Client: The target is a LysR family transcriptional regulator from Pseudomonadota: MDLTRTTLRLYFGKLVFGPGKADLLEAIDSEGSISAAGRRMGMSYKRAWSLVEEMNTCFETPLVESARGGAHGGGAHLTDAGRAVLADYRALVSILLTDGAARIAAIGARVGGAQAGGAQVEGSQAEGSRAEGDVAQQK

The starting minibinder is: SKAERKAIVRLLYSISDEVLRPIQRRLRIVERRIAETSDGEERARLEAELARLERERDRIMGRFMALIRAAR

Consultant: Every structure and binding effect here, however plausible, is computed rather than measured.

Client: Binder D58, in helix 2, hydrogen-bonds to target S33, S35, W49 and the backbone of I34 and S35. How is predicted binding affected by D58->S?

Consultant: Very negatively, and no reliable pose emerges. Serine is probably too short to replace a carboxylate accepting several hydrogen bonds at once.

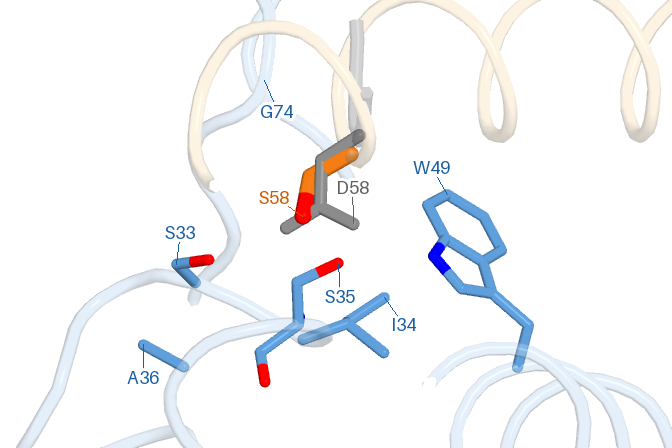
D58->S overlaid on the incumbent's pose near target S33, I34, S35 and W49, with the old side chain gray, the new one orange and target residues blue. Throughout, dashed lines are the polar contacts of just the one model drawn; the discussion ignores those that don't recur across predictions.

Client: Binder R72, at the C-terminus, forms a salt bridge with target E53. Tell me if R72->H compromises binding.

Consultant: Yes, predicted binding is compromised. H72 makes no lasting contact, presumably because histidine is shorter and mostly uncharged.

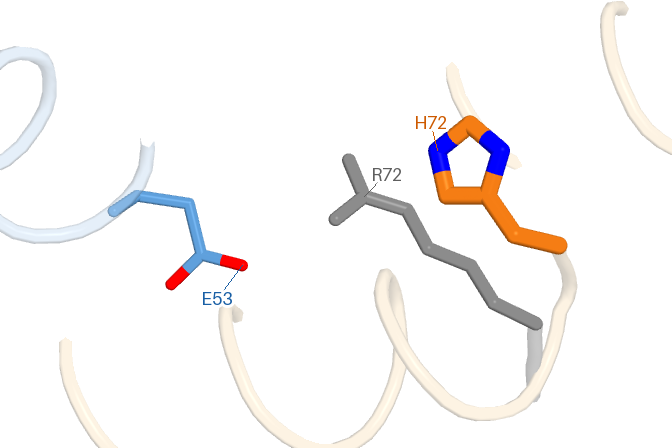
R72->H beside target E53.

Client: In helix 2, R59 rests against target G73 and M61 against target W49. Would R59->H with M61->V mature affinity?

Consultant: No, predicted affinity erodes sharply, leaving no dependable pose. Valine is short and a poor helix former, which may matter, but either mutation could be responsible.

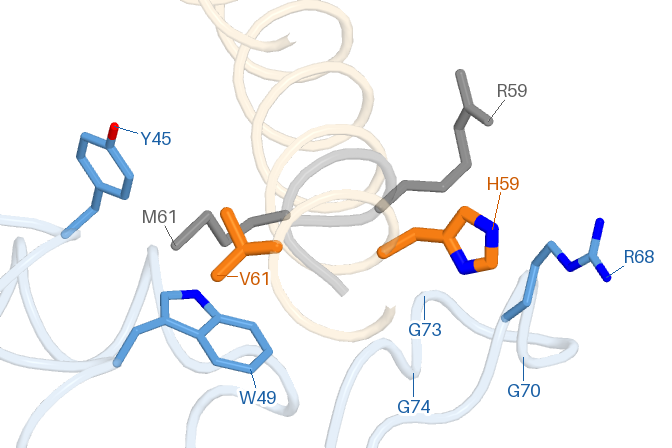
R59->H and M61->V near target W49 and G73.

Client: Further along, G62 grazes target W49 and R69 pairs with target E53. Do G62->S and R69->N reduce the binder's hold?

Consultant: Yes, the modelled hold is reduced. S62 only brushes target W49 and S66, and N69 skims target T57. The lost salt bridge is a likely cause, though serine may contribute.

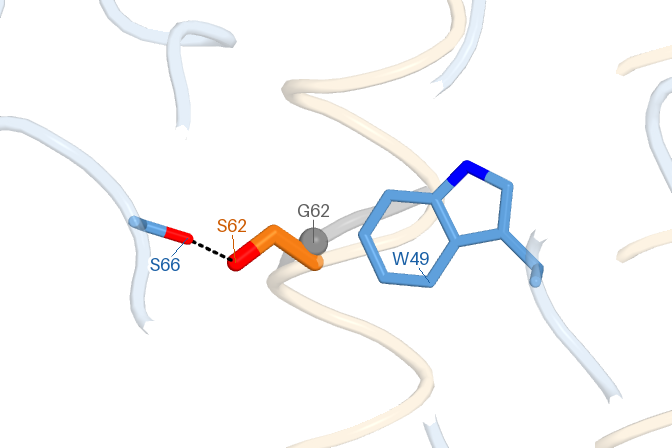
G62->S near target W49 and S66.

Client: Q24, in binder helix 1, lies against target Y45. Could Q24->V boost binding?

Consultant: No, predicted binding stays about level, so the incumbent remains. V24 only grazes target K139. Binder L20 also leaves Y45, while binder R57 and D58 gain hydrogen bonds to it, so the glutamine seems dispensable.

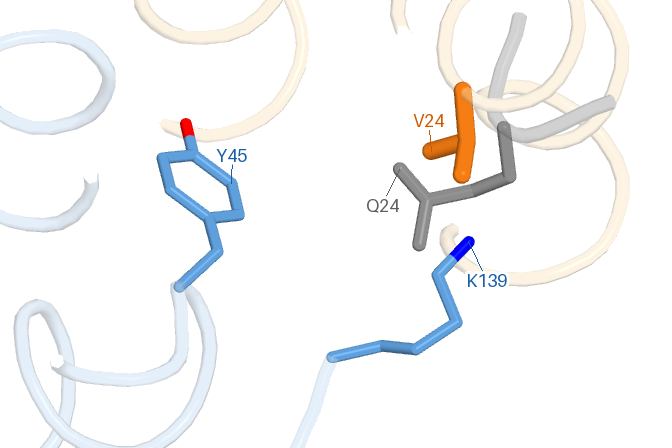
Q24->V with target Y45 and K139.

Client: Binder E54 touches target S35 and forms a salt bridge with target R39, while G62 grazes W49. Would swapping the incumbent for E54->R plus G62->R improve our hit?

Consultant: No, it is a large predicted setback, with no credible pose. R54 would face R39 with the same charge, and R62 may crowd W49. Either could explain it.

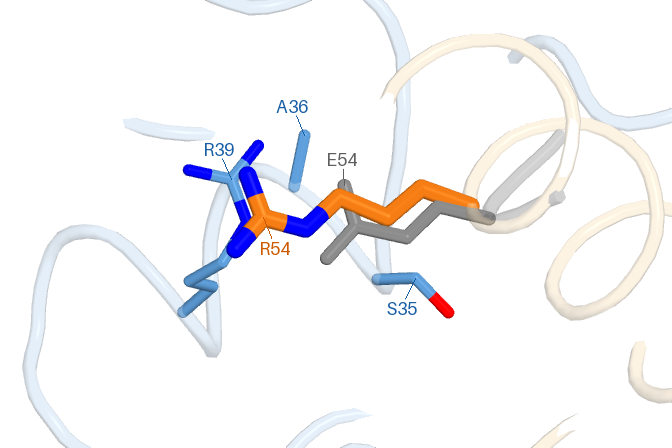
E54->R overlaid on the incumbent's pose near target S35, A36 and R39.

Client: In helix 2, R57 hydrogen-bonds to target S35 and leans on Y45, while M65 contacts target W49 and E53. How is binding affected by R57->K with M65->F?

Consultant: Negatively, in the prediction. Both keep their partners, but K57 puts positive charge near target R39, and binder D58 loses hydrogen bonds to S35 and W49. Repulsion may outweigh a new bridge from binder E31 to R39, though phenylalanine's bulk could also matter.

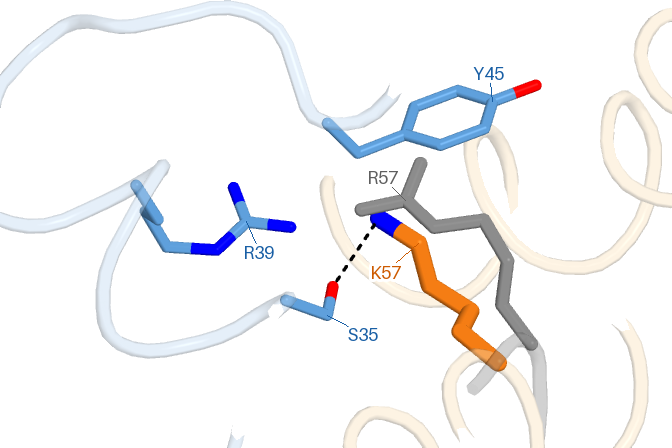
R57->K among target S35, R39 and Y45.

Client: Back to R59, on target G73, and M61, on target W49. Tell me if R59->E with M61->V compromises binding.

Consultant: Yes, predicted binding suffers badly, with no trustworthy pose. Both designs containing V61 fare this way, casting suspicion on valine, but both also remove R59.

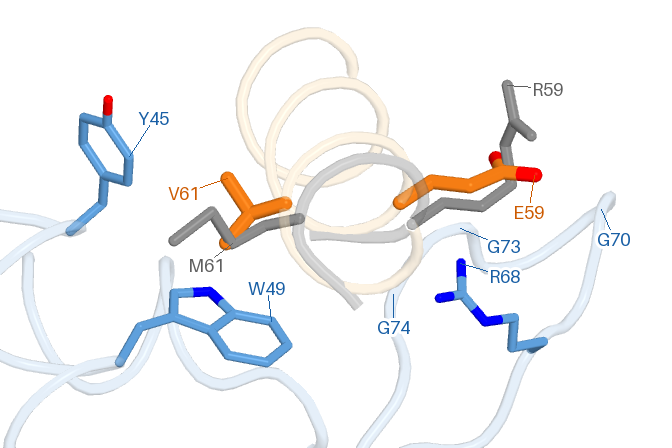
R59->E and M61->V near target W49 and G73.

Client: L50, in helix 2, packs against target R39. Would L50->G count as affinity-maturing?

Consultant: No, computed affinity falls steeply and the pose becomes uncertain. Glycine offers nothing to cover the arginine's hydrocarbon stem, and probably loosens the helix too.

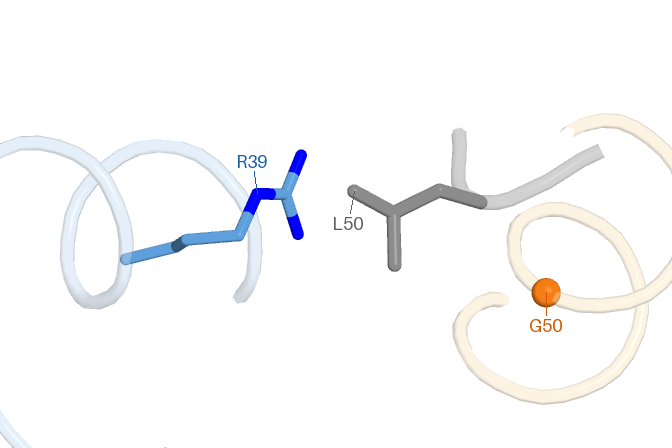
L50->G beside target R39.

Client: Does D58->P, at the binder's hydrogen-bonding hub by target S33, I34 and S35, reduce the hold?

Consultant: Yes, the predicted hold is greatly reduced, with no settled pose. Proline can distort a helix and, like serine, lacks the carboxylate this site appears to need.

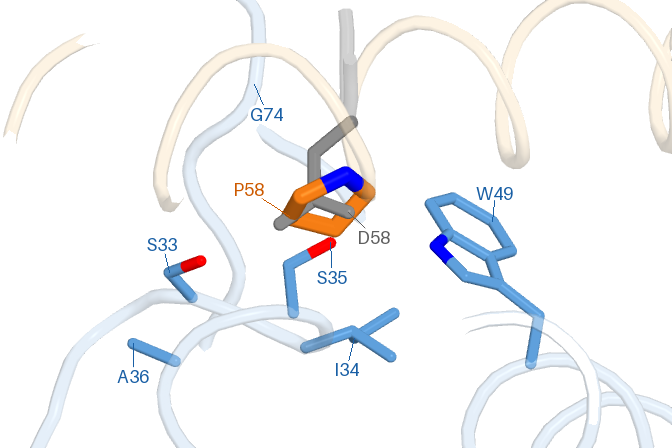
D58->P overlaid on the incumbent's pose near target S33, I34, S35 and W49.

Client: E31, in helix 1, has no steady contact, and R57 touches target S35 and Y45. Could E31->M with R57->M boost binding?

Consultant: Yes, binding is predicted to rise, and this design becomes the incumbent. M31 packs against target R39, M57 stays on Y45 without the S35 hydrogen bond, and binder D58 gains contact with target G75. Added nonpolar packing and less positive charge near R39 may both help, but neither mutation can be credited alone.

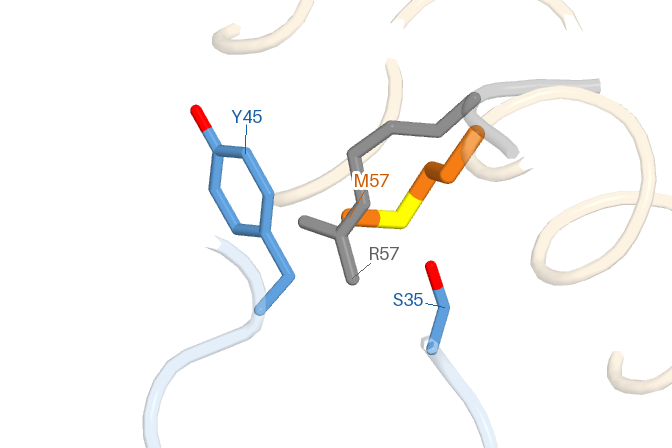
R57->M near target S35 and Y45.

Client: L27, in helix 1, makes no regular contact. E54 now touches target S35 and A36 and still bridges to R39. Would swapping the incumbent for L27->F plus E54->S improve our hit?

Consultant: No, it is a predicted setback. F27 reaches R39 while binder M31 loses it, and S54 offers R39 only a hydrogen bond. Losing the charge pair may hurt, as may displacing methionine.

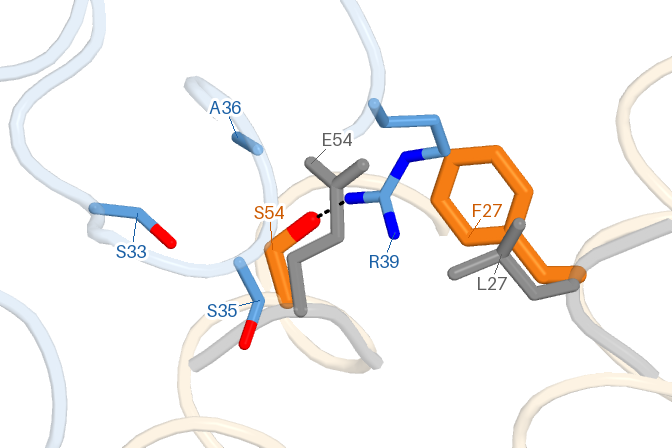
E54->S and L27->F near target S35, A36 and R39.

Client: How is binding affected by E54->D alone, at that same bridge to target R39?

Consultant: Positively, by prediction, making this the new incumbent. D54 keeps the salt bridge and adds a hydrogen bond to target S35, while the backbone of binder M57 and D58 bonds to target Y45. The shorter acid seems better placed to serve both S35 and R39.

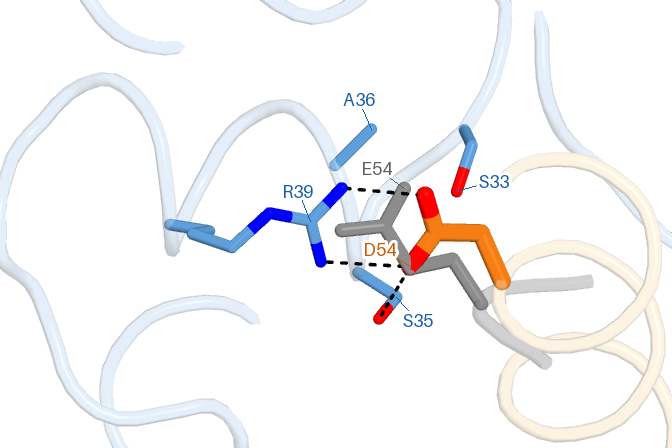
E54->D among target S33, S35, A36 and R39.

Client: Binder L50 still lies against target R39. Tell me if L50->M compromises binding.

Consultant: No, predicted binding is essentially intact, and the incumbent stays. M50 makes the same contact, suggesting that either sizeable nonpolar side chain serves where glycine does not.

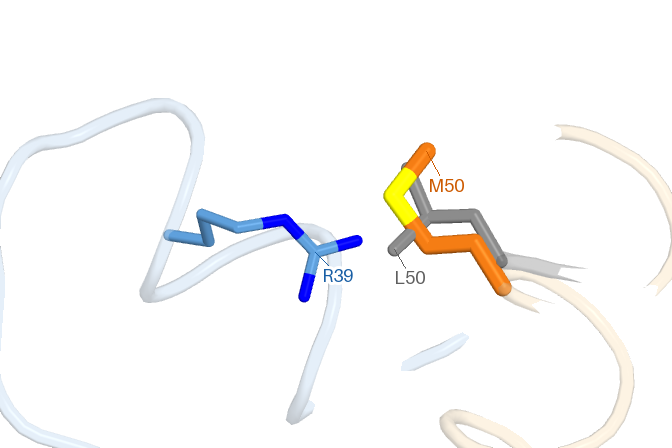
L50->M beside target R39.

Client: R59 touches target G73, and M61 now lies against both target Y45 and W49. Would R59->I with M61->L mature affinity?

Consultant: No, modelled affinity erodes. I59 shifts to target G74 and L61 keeps both rings, but binder D54 loses S35 and M57 loses its backbone bond to Y45. The branched side chains may seat the helix differently, though their effects cannot be separated.

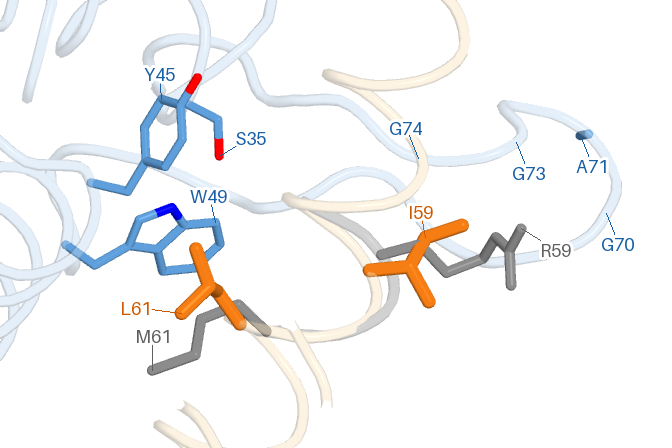
R59->I and M61->L near target Y45, W49, G73 and G74.

Client: R55, in helix 2, rests on target G74. Does R55->T reduce the hold?

Consultant: No, the predicted hold is about the same, so the incumbent stands. T55 only skims target G73, G74 and G75, and binder R59 loses G73. These contacts with the glycine-rich loop apparently contribute little.

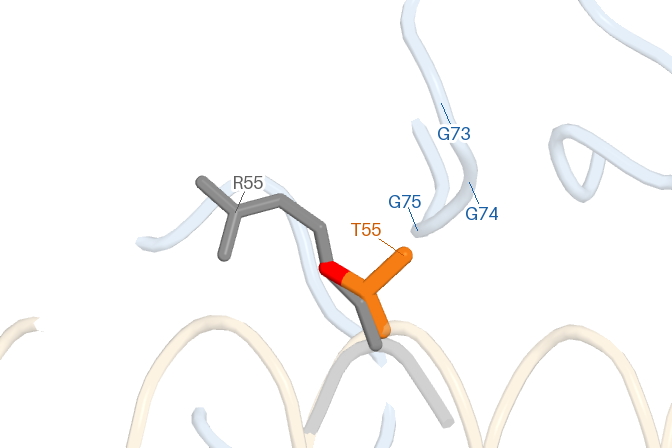
R55->T beside target G73, G74 and G75.

Client: Which design is best overall?

Consultant: The one carrying E31->M, R57->M and E54->D, predicted to bind far better than the start, with a confidently modelled interface: SKAERKAIVRLLYSISDEVLRPIQRRLRIVMRRIAETSDGEERARLEAELARLDREMDRIMGRFMALIRAAR

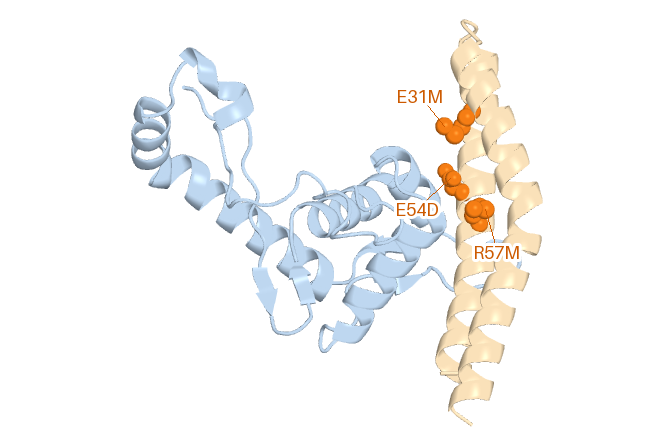
The final complex, with the target pale blue, the binder pale orange and side chains that differ from the start as orange spheres.

Client: What does this target want from a binder?

Consultant: The predictions favor two aspartates on binder helix 2: D58 hydrogen-bonding to target S33, Y45 and the I34 and S35 backbone, and D54 linking target S35 and R39. Around them they favor nonpolar packing, with leucine or methionine at binder position 50 against R39, and the jointly introduced M31 and M57 on R39 and Y45.

Binder L20, M61 and M65 cover the target's Y45 and W49 rings, while binder D17 and R69 pair with target K46 and E53. Binder R72 also seems worth keeping, although its bridge is absent from the final model. Binder positions 24 and 55 tolerate the replacements tried.

The predictions disfavor serine or proline at binder position 58 and glycine at 50. Less certainly, because those mutations come in pairs, they disfavor positive charge near target R39, losing the acid at binder position 54, and replacing binder R59 and M61 together.